Scientist: The target is a bacterial hemerythrin-like metal-binding protein, with this sequence: MAIQWDQSLSVGIDEIDNQHKELFSRVNALLDACNQGKGKQVVGEIIDFLGDYVVTHFGAEERYMQQYGYPDYDAHKAMHDGFIDSFSELKKKFESEGPGIQLVLLTNRTVVDWLINHIGNTDKALGGFLKTKM

The starting nanobody is: QVQLVETGGGLVQPGGSLRLSCTASGFTVSSYVMTWYRQAPGKQRELVAVIQDYNGFTNYTDSVRGRFTISRDNTKNMVYLQMNSLKPEDTAVYYCNVIGNDSWGQGTQVTVSS

Backbone model:
Amino acid sequence: MAIQWDQSLSVGIDEIDNQHKELFSRVNALLDACNQGKGKQVVGEIIDFLGDYVVTHFGAEERYMQQYGYPDYDAHKAMHDGFIDSFSELKKKFESEGPGIQLVLLTNRTVVDWLINHIGNTDKALGGFLKTKM
Amino acid sequence: QVQLVETGGGLVQPGGSLRLSCTASGFTVSSYVMTWYRQAPGKQRELVAVIQDYNGFTNYTDSVRGRFTISRDNTKNMVYLQMNSLKPEDTAVYYCNVIGNDSWGQGTQVTVSS
């Protein structure tokens, strides 16, 4: 399933919205590679590419939260940390089982569904706060 | 208007269990990240648990991991904290909240002593 960023997902901060678009692009690259039957090495490189950017993006949001004294920093970071753990488990399962339908199902549940919900609830709250400070 | 009412606290012996409840009004708990915090005397309020009921995503502070479980009942618009294997250091006032809300309820006192 390809995911598409649209304006309903905007959090009102350009840097964060652009990073969300990049995340969606990298998730789509993973889903596309699996659907095209790409081999383990290619899919593994895409998983790493996505994971590196998740860390970069979460770091950027956390720096905004610290810079402006976001009251819900601890809860927001706990969601990020929980996702990192879940993504690590997805990567371990990929390493043991290779690409295939199970990886596609895990990506949709662990990454796609989480990102949409996180953006729509948690990141929008951050965006609303940041707009009052910037 | 957002309101959160915590109940279920009490006095319990070390190793005992309690289940805290949080009744929410003014919003739907299933649509937001819900939290439990606690504040011991003389200490800052600290995060205990967080839930976003999307594929079972929860997280916990390290001192309670494996002992406490956050959950929710969407039909009753309630959030729970099941606390097992309670220790004296878990003694605190416990508060639930929703991300983005600055207002705190009265909380519910949990006291763990012999």

Colleague: All structures and binding outcomes here are computed predictions, with nothing measured experimentally.

Scientist: Numbering sequentially along each chain, the first candidate changes the binder's phenylalanine 57 to leucine, in CDR2. What happens?

Colleague: Phe57 rests against target Trp114. Predicted binding is reduced, and the candidate has no reliable pose. Leucine is still hydrophobic, but its branched shape may fit the tryptophan less well.

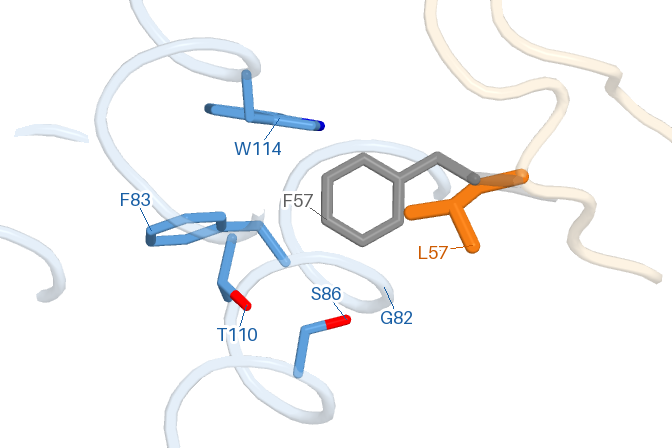
Phenylalanine 57 to leucine near target Phe83 and Trp114, with the old side chain gray, the new one orange and target residues blue. These views use one predicted model apiece and draw its polar contacts as dashes; the text follows the consensus of the predictions, so the two can differ.

Scientist: What about glutamine 52 to leucine?

Colleague: Gln52, also in CDR2, lies against target Met79 and Asn117 and hydrogen bonds to the latter. The predicted effect is negative, with the binding mode left uncertain. Leucine could suit the methionine, but it cannot replace the amide's hydrogen bond.

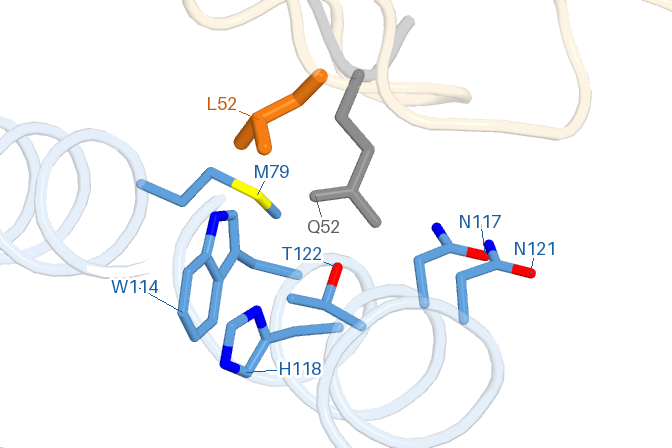
Glutamine 52 to leucine, with target Met79, Trp114 and Asn117.

Scientist: And serine 31 to aspartate, in CDR1?

Colleague: Ser31 only grazes target Asn121. Predicted binding is essentially unchanged, so the starting design remains the parent. Asp31 hydrogen bonds to that asparagine through its backbone, which requires no particular side chain.

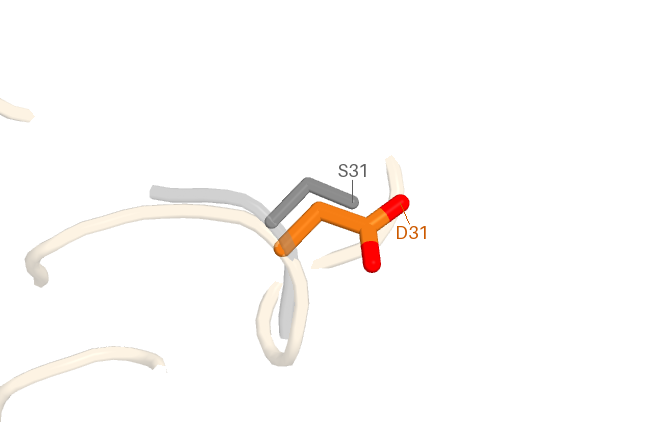
Serine 31 to aspartate, with no target residue close enough to be drawn.

Scientist: Suppose we combine valine 50 to tyrosine with glutamine 52 to methionine.

Colleague: Both CDR2 residues touch target Met79, and Gln52 also bonds to target Asn117. Together the replacements reduce predicted binding, and no convincing pose emerges. Tyrosine may crowd the site and methionine lacks the amide, but their effects cannot be separated.

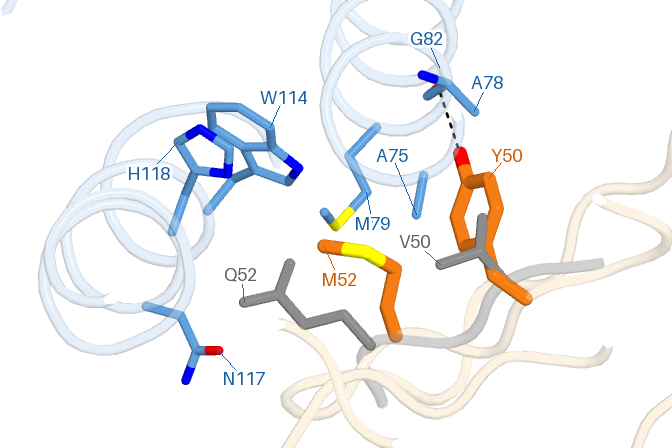
Valine 50 to tyrosine and glutamine 52 to methionine, with target Ala75, Met79 and Asn117.

Scientist: How does isoleucine 99 to asparagine fare?

Colleague: Ile99, in CDR3, leans on Asp72 in a target loop. Here the predicted effect is negative, and the placement is unreliable. Even beside a charged residue, this position may need isoleucine's hydrophobic bulk more than a polar group.

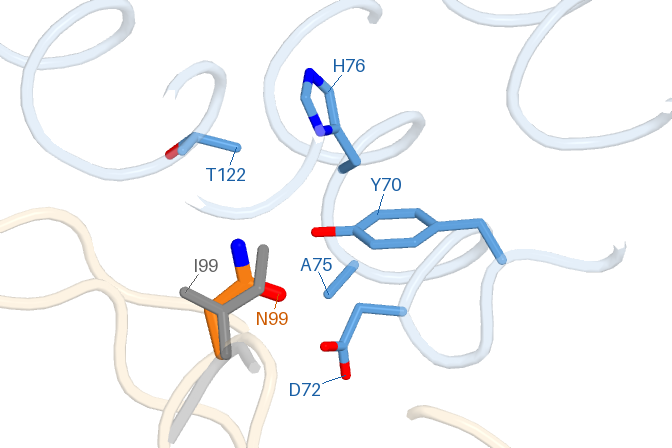
Isoleucine 99 to asparagine, laid onto the parent's pose, with target Tyr70, Asp72 and Ala75.

Scientist: Next comes serine 31 to aspartate together with tyrosine 32 to asparagine.

Colleague: Ser31 brushes target Asn121, while its neighbor Tyr32 has no consistent target contact. Predicted binding is improved, and this pair becomes the parent. The new residues touch the target no more than the old ones did. Elsewhere, binder Ile99 gains contact with target Ala75, and binder Val50 loses target Met79. Since Asp31 alone made little difference, Asn32 or the combination probably matters, though the contacts don't explain how.

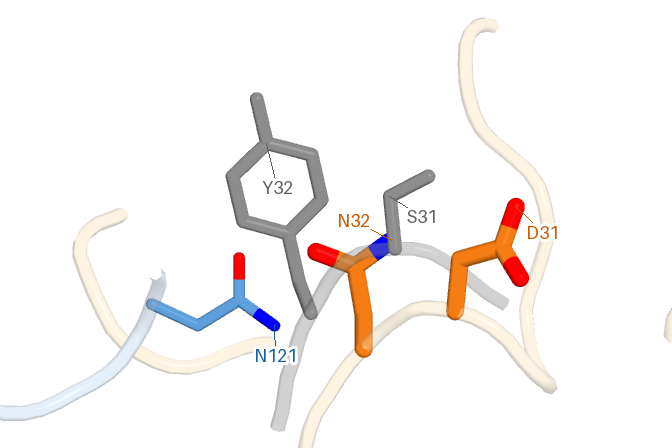
Serine 31 to aspartate and tyrosine 32 to asparagine, with target Asn121.

Scientist: From that parent, what does glycine 100 to phenylalanine do?

Colleague: Gly100, in CDR3, hydrogen bonds through its backbone to target Asp72. Predicted binding is sharply reduced, with no dependable pose. Glycine allows close approach and unusual backbone angles, and a bulky side chain may interfere with either.

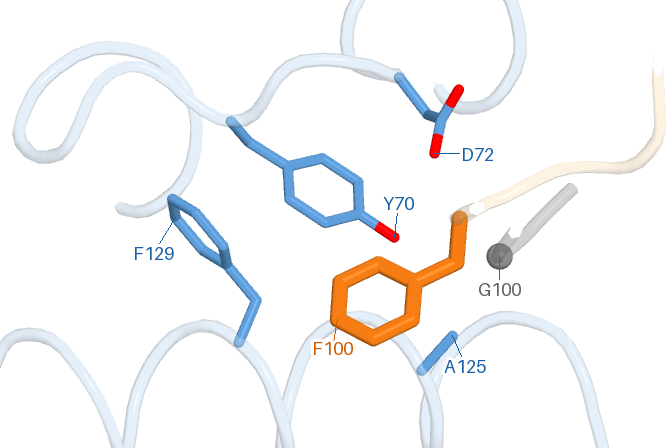
Glycine 100 to phenylalanine, with target Tyr70, Asp72, Ala125 and Phe129.

Scientist: And phenylalanine 57 to proline?

Colleague: In this parent, Phe57 only skims target Gly82 and Ser86. The predicted effect is strongly positive, so Pro57 is carried forward. It sits against target Trp114, and binder Val50 now meets target Ala75 and Met79, although binder Tyr54 loses target Asp113 and Asn117. Proline often stacks well on aromatic rings, and it restrains the backbone. Leucine offers neither that ring nor that restraint, which may explain its different result in the earlier parent.

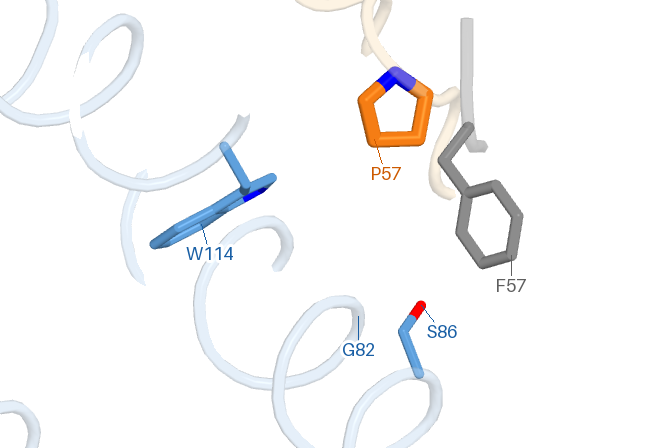
Phenylalanine 57 to proline, with target Gly82, Ser86 and Trp114.

Scientist: What follows from valine 50 to tryptophan?

Colleague: Val50 nestles against Ala75 and Met79 on a target helix. Predicted binding is greatly reduced, and the complex has no trustworthy arrangement. The space probably cannot hold a large ring, consistent with the earlier pair containing Tyr50.

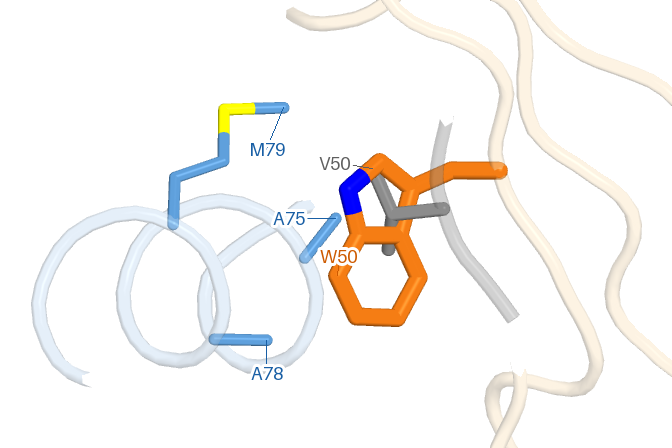
Valine 50 to tryptophan, with target Ala75, Ala78 and Met79.

Scientist: Take asparagine 59 to alanine along with glycine 100 to arginine.

Colleague: Asn59, in CDR2, touches target Ala78, and Gly100 makes its backbone bond to target Asp72. The predicted effect is strongly negative. Yet both contacts survive, and Arg100 also reaches target Ala125 and Phe129, hydrogen bonding to the alanine's backbone. Binder Gln52 even gains a bond to target His118. These contacts don't account for the decline, and neither replacement can be blamed individually.

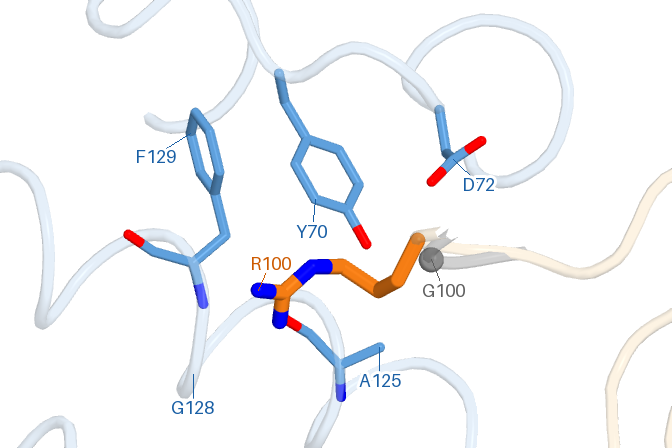
Glycine 100 to arginine, with target Asp72, Ala125 and Phe129.

Scientist: Where does valine 33 to histidine take us?

Colleague: Val33, in CDR1, sits against target Met79. Predicted binding is much reduced, even though His33 keeps that contact and adds a hydrogen bond to target Thr122. Fitting a larger, polar ring beside the methionine may cost more than the bond returns.

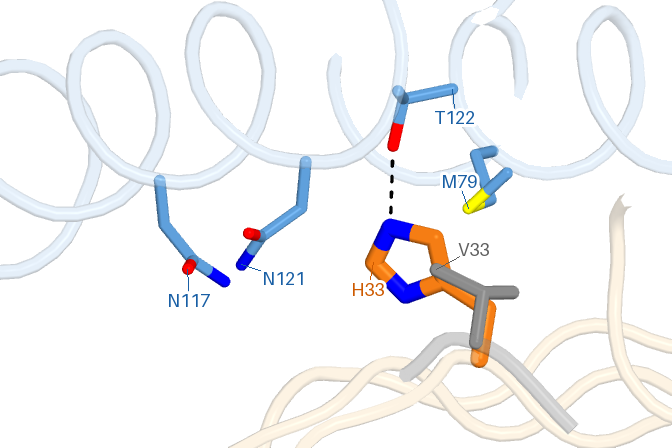
Valine 33 to histidine, with target Met79 and Thr122.

Scientist: What about isoleucine 99 to arginine?

Colleague: Ile99 still rests on target Asp72. The predicted effect is heavily negative, and the pose is unresolved. A salt bridge might seem possible, but arginine and asparagine both fare poorly here, suggesting that a nonpolar fit matters more than charge pairing.

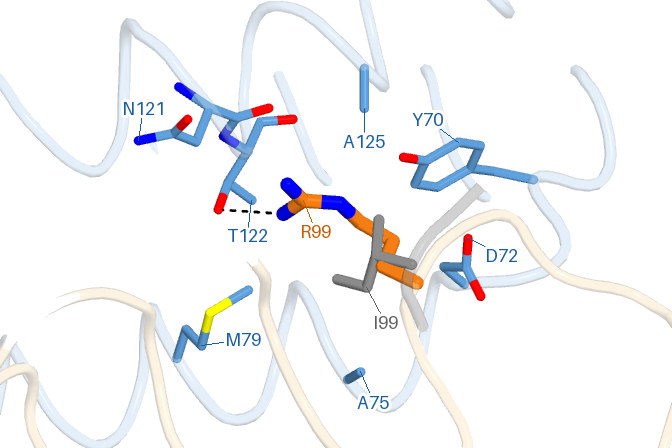
Isoleucine 99 to arginine, with target Tyr70, Asp72 and Ala75.

Scientist: Now glutamine 52 to leucine, paired with asparagine 59 to tyrosine.

Colleague: In this parent, Gln52 touches target Met79 and hydrogen bonds to target Trp114, while Asn59 contacts target Ala78. Predicted binding is reduced by a wide margin, with no credible pose. Losing the glutamine's bond could be enough, so this says little about Tyr59 itself.

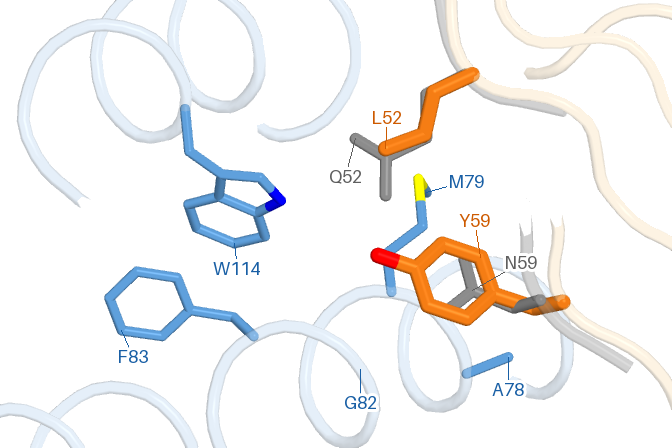
Glutamine 52 to leucine and asparagine 59 to tyrosine, with target Ala78, Met79 and Trp114.

Scientist: How about aspartate 31 to tryptophan?

Colleague: Asp31 makes only glancing contact with target Asn121. The replacement has a large negative predicted effect. Trp31 bonds to that asparagine through its backbone, but binder Val50 loses target Ala75. The big ring may shift the loop or the docking angle without finding a surface to cover.

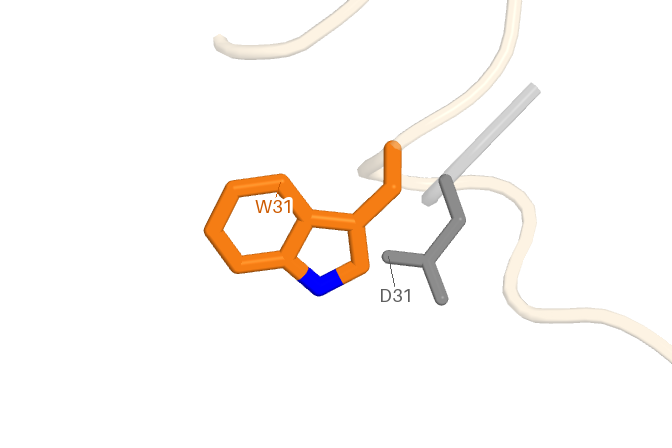
Aspartate 31 to tryptophan, with no target residue near enough to be shown.

Scientist: And glutamine 52 to leucine by itself, in this parent?

Colleague: Gln52 has its contact with target Met79 and its bond to target Trp114. Predicted binding is severely reduced, again without a secure pose, so leucine needs no help from Tyr59 to cause a large drop. The glutamine's partner differs between parents, but its ability to hydrogen bond appears important in both.

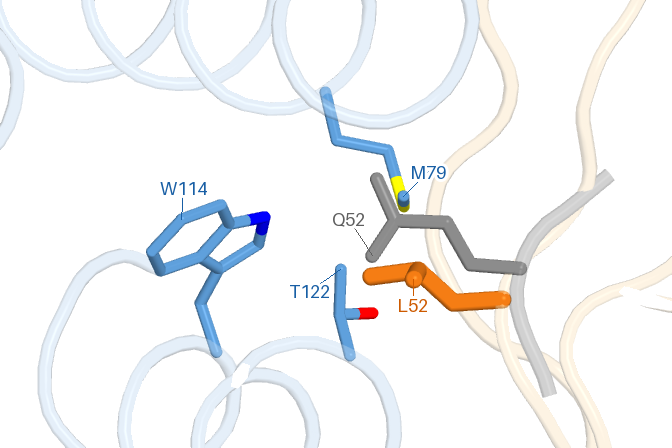
Glutamine 52 to leucine, with target Met79, Trp114 and Thr122.

Scientist: What does aspartate 53 to asparagine do?

Colleague: Asp53, in CDR2, touches and hydrogen bonds to target Asn121. Predicted binding is greatly improved, and the replacement is kept. Asn53 bonds instead to the backbone of target Asn117. Binder Asn32 now bonds to target Asn121, and binder Tyr54 regains contact with target Asn117. Unlike a carboxylate, the neutral amide can donate a hydrogen bond to a backbone carbonyl, which plausibly lets this polar network rearrange.

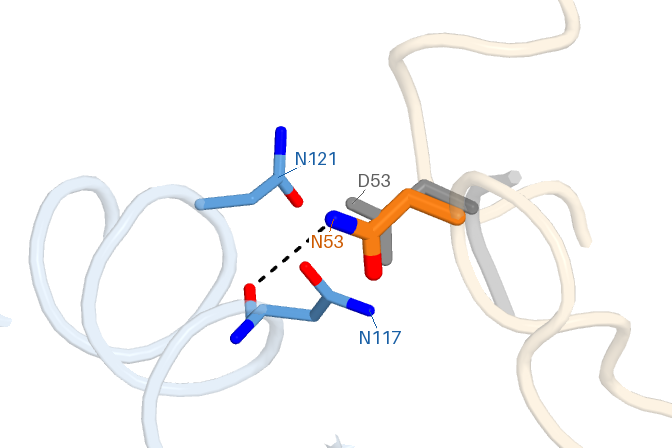
Aspartate 53 to asparagine, with target Asn117 and Asn121.

Scientist: Which design is best overall?

Colleague: That one, carrying Asp31, Asn32, Asn53 and Pro57. Its predicted binding is far better than the starting design's, and its interface is modelled with confidence. Its sequence is: QVQLVETGGGLVQPGGSLRLSCTASGFTVSDNVMTWYRQAPGKQRELVAVIQNYNGPTNYTDSVRGRFTISRDNTKNMVYLQMNSLKPEDTAVYYCNVIGNDSWGQGTQVTVSS

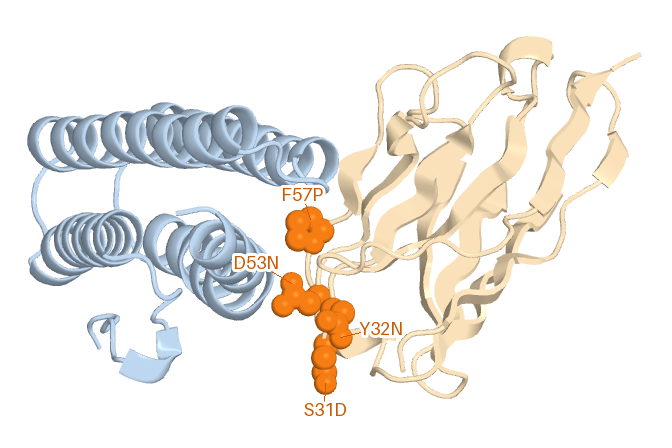
The whole final complex, with the target pale blue, the binder pale orange and side chains that differ from the start as orange spheres.

Scientist: So what does this target want from a binder?

Colleague: The predictions favor compact hydrophobic side chains against the helix bearing target Ala75 and Met79, supplied by binder Val33 and Val50. Framework Leu47 adds contact with target Asp74 and Ala75, though it is never varied. At target Asp72, they favor binder Ile99 for packing and Gly100 for a close backbone bond.

Around target Trp114, Asn117 and Asn121, they favor binder Pro57 against the tryptophan and hydrogen-bonding amides at positions 32, 52 and 53, with Tyr54 and the backbone of Asp31 alongside. Binder Asn59 touches and bonds to target Ala78, but its contribution is never isolated.

They disfavor large rings at binder positions 31, 33, 50 and 100, polar or charged side chains at 99, and nonpolar ones at 52. Extra contacts alone do not ensure better predicted binding, and the gains here all involve trading a bulky or charged side chain for a compact, neutral one.